Biochemist: The target is cell division protein ZapC from Aliidiomarina: MRAITPWFWQFDKEHGQLELHMGEVHFAIAYKRRLLQQNLPSKRAFSISDARVYQETADYLEEYSTLNVNEQLLAAIHVAAVSAFAKPAMPQSWYFKFGDIESWPPEYRACCLDSGLQLGEFLIIEQDDRSSLCLLLDEKMELSPAKELRRFDIIKVLNDRLLESNNHPFPKASDIHSLA

The starting nanobody, numbered sequentially, is: QVQLVESGGGSVQAGGSLRLSCAASGNLLVPPTFGWFRQAPGKEREGVAALSRMFGETYYADSVKGRFTVSLDNAKNTVYLQMNSLKPEDTALYYCAAVRRFINLQKFGVSDFAYWGQGTQVTVSA

Predicted structure:
Amino acid sequence: MRAITPWFWQFDKEHGQLELHMGEVHFAIAYKRRLLQQNLPSKRAFSISDARVYQETADYLEEYSTLNVNEQLLAAIHVAAVSAFAKPAMPQSWYFKFGDIESWPPEYRACCLDSGLQLGEFLIIEQDDRSSLCLLLDEKMELSPAKELRRFDIIKVLNDRLLESNNHPFPKASDIHSLA
Amino acid sequence: QVQLVESGGGSVQAGGSLRLSCAASGNLLVPPTFGWFRQAPGKEREGVAALSRMFGETYYADSVKGRFTVSLDNAKNTVYLQMNSLKPEDTALYYCAAVRRFINLQKFGVSDFAYWGQGTQVTVSA
Repeated sequence: MRAITPWFWQFDKEHGQLELHMGEVHFAIAYKRRLLQQNLPSKRAFSISDARVYQETADYLEEYSTLNVNEQLLAAIHVAAVSAFAKPAMPQSWYFKFGDIESWPPEYRACCLDSGLQLGEFLIIEQDDRSSLCLLLDEKMELSPAKELRRFDIIKVLNDRLLESNNHPFPKASDIHSLA
Repeated sequence: QVQLVESGGGSVQAGGSLRLSCAASGNLLVPPTFGWFRQAPGKEREGVAALSRMFGETYYADSVKGRFTVSLDNAKNTVYLQMNSLKPEDTALYYCAAVRRFINLQKFGVSDFAYWGQGTQVTVSA
């Protein structure tokens, strides 16, 4: 006999809204419908794959972010939702200045982007040799006079826009001598 | 960060019942995994029950199956351990534990949990 209701995704077709249900509590995942795959199921179990993405993200943000516990868990929920339901995105790199990092170390999921108006802290959700899908960790970020991102918004950029994060900086030469 | 406070311990005669409570730090996002542990004098801390909020699974040690029930009140961020048909062997300091990870409920120990309460004493007299 089940004592606890497991987690599940629900798509509210009436409002075009993806939700994560966590027992008697639920969260709306505030992505525009056009960012999500076209054939969303009305209800889907929170899978072991979803749990792995969620857990890895929450663990990373606990170590390498300024988010509080609730924000870390909400970020992890959004990353799991994106991984499960977002459709492929095109890079929108024109908002950001070029970086100077030739080869991005893959264990560094935290990064910055510079719009020329503001530096923003992001989490890399998905990455290949050319590009990274990034999720904003700051409360908001101005990209241009007409464009603003809010916390947990996603944007894809070419990797030559990535900057070192203040929250997970690359090791310095002196740190290399301190092998662990 | 996450803080756990147990309550509901006390003294009871064999065959009696107690309900332990474990209140987590008040917010909407409670840890996905909770455990109840106990430690009798001179013994190792042992797992008694666990629950996964993420997958809706529960676990009970063989010594308490059918007598103990774990439950959750999401609105209060509180986990309960209902202990029925108590025996003198159940006398111990009971701990609530939590972790931000899902874990294998069929094979877990103290090292799998990151957050711990201070413990609440349960004493069962013959």

Structural biologist: Every structure and binding outcome here is a prediction, with no measured affinity behind it.

Biochemist: The first design pairs F102P with N104Q in CDR3. F102 packs against target A51 and Q55 and hydrogen-bonds to Q55 through its backbone; N104 has no stable contact.

Structural biologist: Predicted binding is sharply reduced, and no reliable pose emerges. Proline may distort the backbone beside Q55, but the replacements cannot be judged separately.

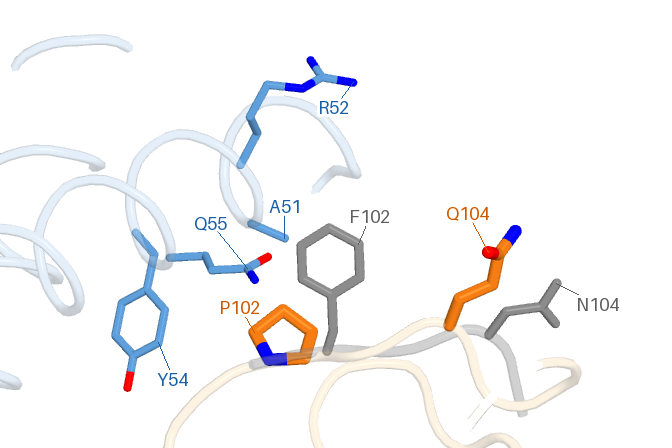
F102P and N104Q near target A51, R52, Y54 and Q55, with old side chains gray, new ones orange and target residues blue. Here and below, any dashes link polar atoms that lie close in one sampled model; a bond that most other predictions lack is treated as absent in the text.

Biochemist: What about F34W, at a CDR1 position with no lasting target contact?

Structural biologist: Predicted binding is essentially unchanged. Tryptophan doesn't engage ZapC either.

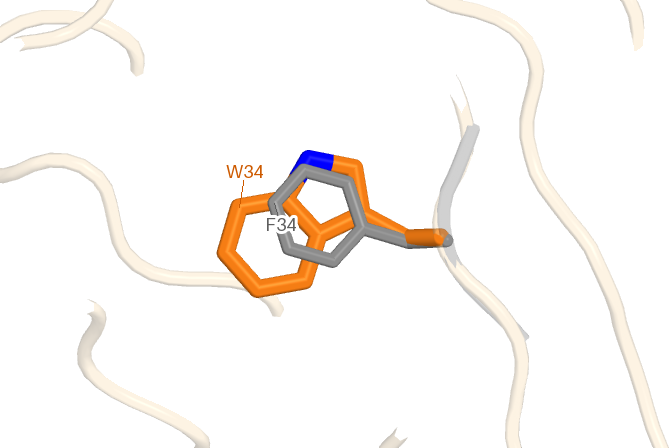
F34W, with no target residue close enough to draw.

Biochemist: And K107R in CDR3, where lysine also lacks a steady partner?

Structural biologist: Predicted binding stays about level. Arginine keeps the charge and finds no partner. Binder L28 now meets target N70, and binder F102 meets target R52, without evident benefit.

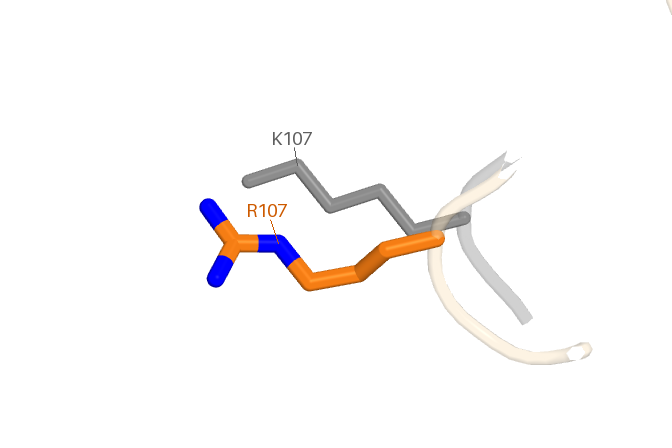
K107R, with no target residue in range.

Biochemist: Next come F55Y and F102H. F55, in CDR2, lies against target S47, I48 and A51, and F102 against A51 and Q55.

Structural biologist: The pair is predicted to weaken binding greatly, leaving no dependable pose. Both rings become more polar, which may suit the surface around A51 poorly, though either could be responsible.

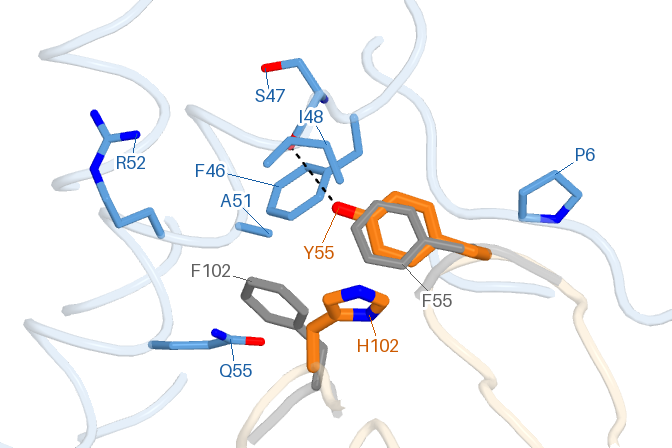
F55Y and F102H beside target S47, I48, A51 and Q55.

Biochemist: L29V shortens a CDR1 leucine that rests on target F27, N70 and L73.

Structural biologist: Predicted binding hardly moves. Valine loses those contacts, while binder F102 picks up target R52. The leucine's packing appears dispensable here.

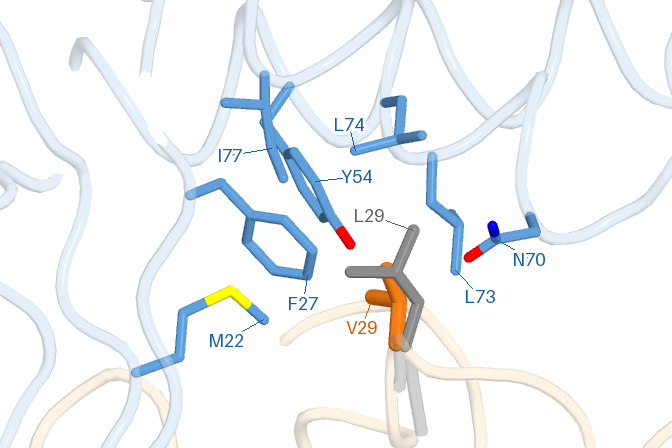
L29V near target F27, N70 and L73.

Biochemist: What does F55L alone do to the contact with target S47, I48 and A51?

Structural biologist: It is predicted to weaken binding. Leucine only grazes those residues, along with target P6 and F46. Hydrophobicity alone seems insufficient; phenylalanine's broad ring probably covers this patch better.

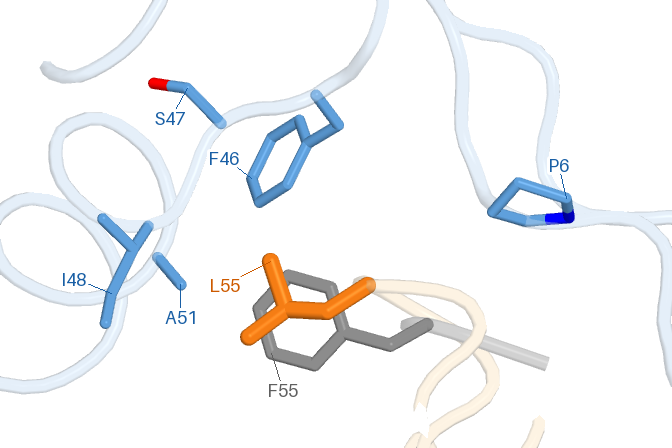
F55L with target P6, F46, S47, I48 and A51.

Biochemist: L29K puts a charge where leucine meets target F27, N70 and L73.

Structural biologist: Predicted binding is much the same. Like valine, lysine holds no steady contact, again suggesting that the incumbent depends little on this side chain.

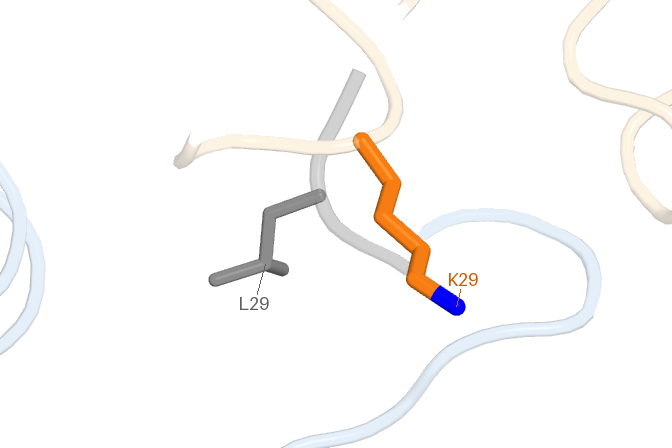
L29K, with the old binder overlaid on the new pose and no target residue near enough to draw.

Biochemist: Now M54F with F102P. In CDR2, M54 nestles among target W7, F46, A51 and Y54, and shares a backbone hydrogen bond with W7. F102 contacts A51 and Q55.

Structural biologist: Predicted binding falls steeply, with no trustworthy pose. A rigid ring might crowd methionine's site, but F102P also appeared in an earlier large loss, so M54F's share is unclear.

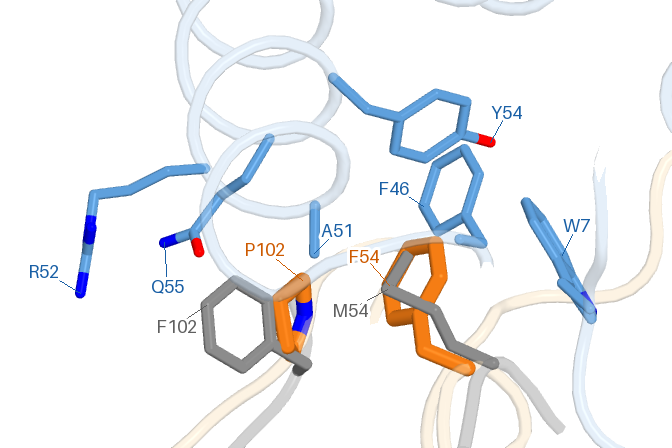
M54F and F102P among target W7, F46, A51, Y54 and Q55.

Biochemist: G56Y enlarges a CDR2 glycine that just brushes target R2, I4 and P6.

Structural biologist: That is predicted to weaken binding severely, and the binder cannot be reliably placed. Tyrosine may not fit beside the target's N-terminal stretch, or the loop may need glycine's flexibility.

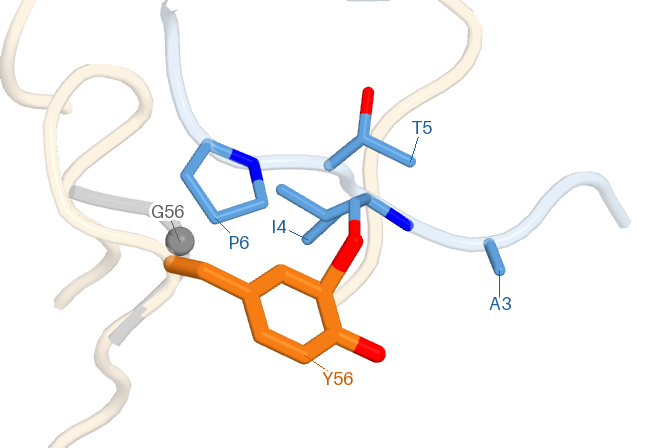
G56Y beside target A3, I4, T5 and P6.

Biochemist: How about P32V with R53A? P32 in CDR1 leans on target W7, and R53 in CDR2 makes a backbone hydrogen bond to it.

Structural biologist: Predicted binding is improved, and this becomes the incumbent. Valine still packs against W7, alanine lightly touches target I4 through W7, and binder F102 gains target R52. Removing the proline or the bulky arginine may help the loops settle, but neither replacement is isolated.

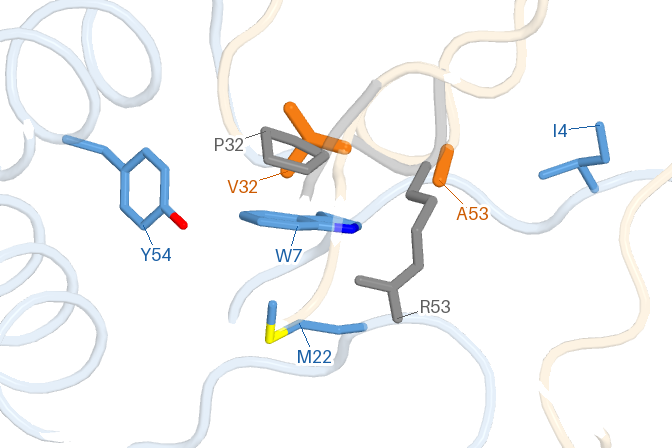
R53A and P32V near target I4, W7, M22 and Y54.

Biochemist: Then F102M, where the ring now contacts target A51, R52 and Q55, with the backbone bond to Q55.

Structural biologist: This is predicted to strengthen binding and is carried forward. Methionine lets go of R52 but keeps A51, Q55 and the bond. Binder N27 gains a hydrogen bond to target N70, and binder L29 reaches target V25. A flexible, nonpolar chain may seat more easily against this helix.

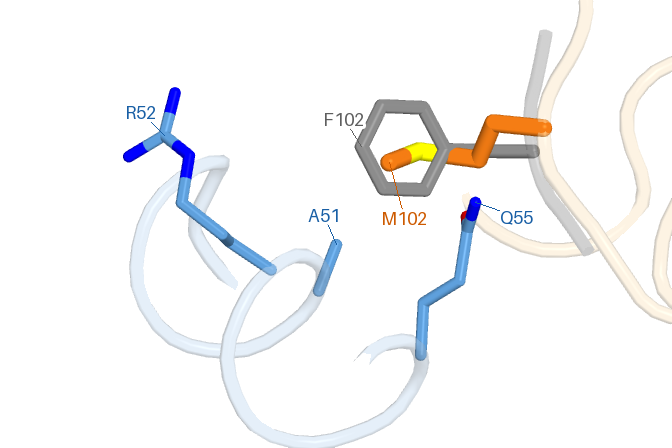
F102M against target A51, R52 and Q55.

Biochemist: V30F enlarges a CDR1 valine that sits on target V69.

Structural biologist: Predicted binding is reduced. The ring lands on target W7, M22 and L73 instead, and both the N27–N70 bond and L29's contact with V25 disappear. The bulk probably displaces the loop.

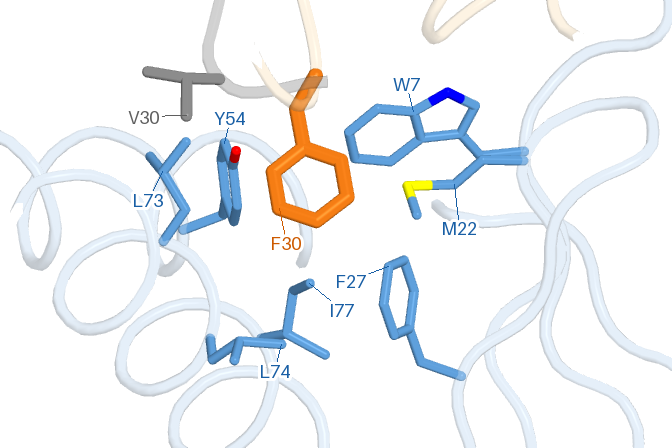
V30F near target W7, M22 and L73.

Biochemist: And P31F next door, where proline has no consistent target contact?

Structural biologist: It is predicted to strengthen binding, giving a new incumbent. Phenylalanine makes no steady contact either, but binder V30 gains target L73. The effect may be indirect, through the shape of CDR1.

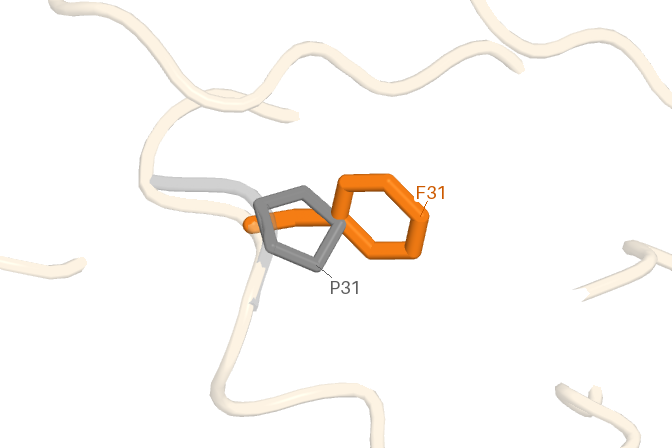
P31F, with no target residue close enough to show.

Biochemist: What does V30F do in this background, with valine on both target V69 and L73?

Structural biologist: Again, predicted binding is reduced. Phenylalanine keeps both partners, but binder N27 loses its bond to target N70, suggesting that the ring nudges the loop out of position.

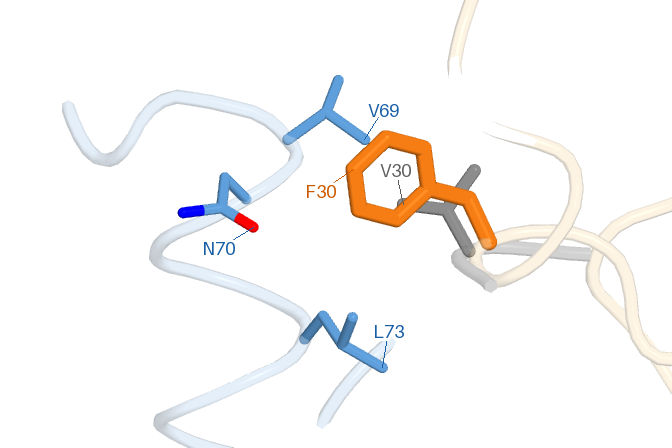
V30F beside target V69, N70 and L73.

Biochemist: M54Y replaces the methionine held among target W7, F46, A51 and Y54.

Structural biologist: Predicted binding is greatly reduced. Tyrosine retains those partners and the backbone bond to W7. Elsewhere, binder V30 loses target V69, binder D73 its salt bridge to target R2, and binder R100 its hydrogen bond to target Q72. Accommodating the ring may shift the whole nanobody.

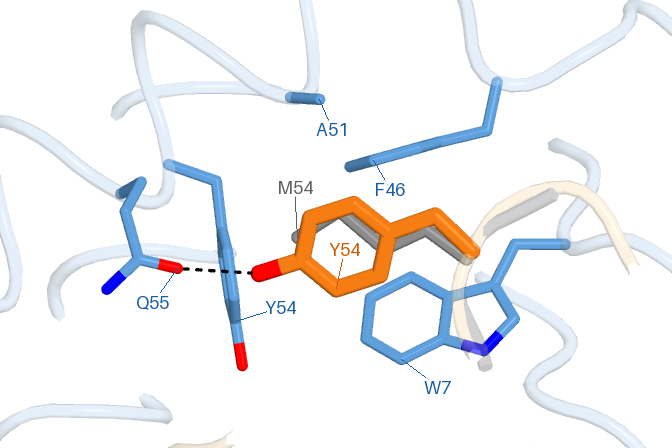
M54Y among target W7, F46, A51, Y54 and Q55.

Biochemist: Now V30F with G109L. V30 touches target V69 and L73, while G109 in CDR3 has no stable contact.

Structural biologist: Together they are predicted to weaken binding. Phenylalanine holds only V69, leucine finds no partner, and the N27–N70 bond and D73–R2 salt bridge are lost. This resembles V30F alone, leaving G109L's effect uncertain.

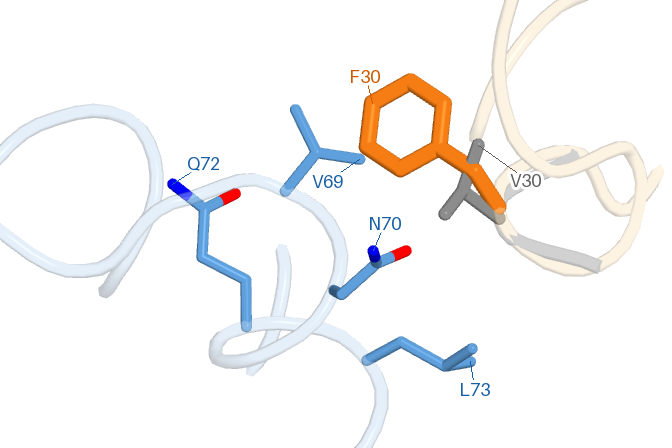
V30F near target V69, N70, Q72 and L73.

Biochemist: Which design is best overall?

Structural biologist: The one carrying P31F, P32V, R53A and F102M. Its interface is confidently modelled, and its predicted binding is far better than the starting nanobody's: QVQLVESGGGSVQAGGSLRLSCAASGNLLVFVTFGWFRQAPGKEREGVAALSAMFGETYYADSVKGRFTVSLDNAKNTVYLQMNSLKPEDTALYYCAAVRRMINLQKFGVSDFAYWGQGTQVTVSA

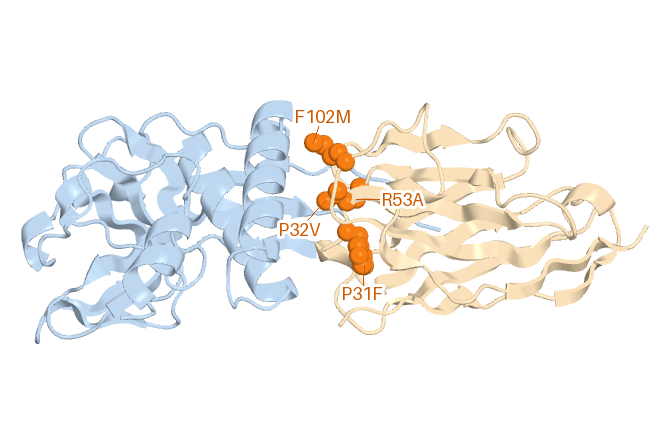
The final complex, with the target pale blue, the binder pale orange and side chains that differ from the start as orange spheres.

Biochemist: So what does ZapC want from a binder?

Structural biologist: The predictions favor a close-fitting CDR2: flexible methionine at binder position 54 among target W7, F46, A51 and Y54, phenylalanine at 55 over S47, I48 and A51, and glycine at 56. The backbones of binder A53 and M54 hydrogen-bond to W7.

In CDR3 they favor methionine at 102, against target A51 and backbone-bonded to Q55. Binder R100 and R101 form salt bridges with target E62 and D59, as framework D73 does with target R2, though no replacement tests these directly.

In CDR1 they favor compact valine at 30 on target V69 and L73, with binder N27 bonded to target N70. Phenylalanine at 31 is preferred to proline, as is valine at 32 in combination with alanine at 53. Positions 29, 34 and 107 tolerate the replacements tried.

The predictions argue against phenylalanine at 30, tyrosine at 54 or 56, and leucine at 55. Proline or histidine at 102, phenylalanine at 54 and tyrosine at 55 are suspect, but appear only in paired replacements.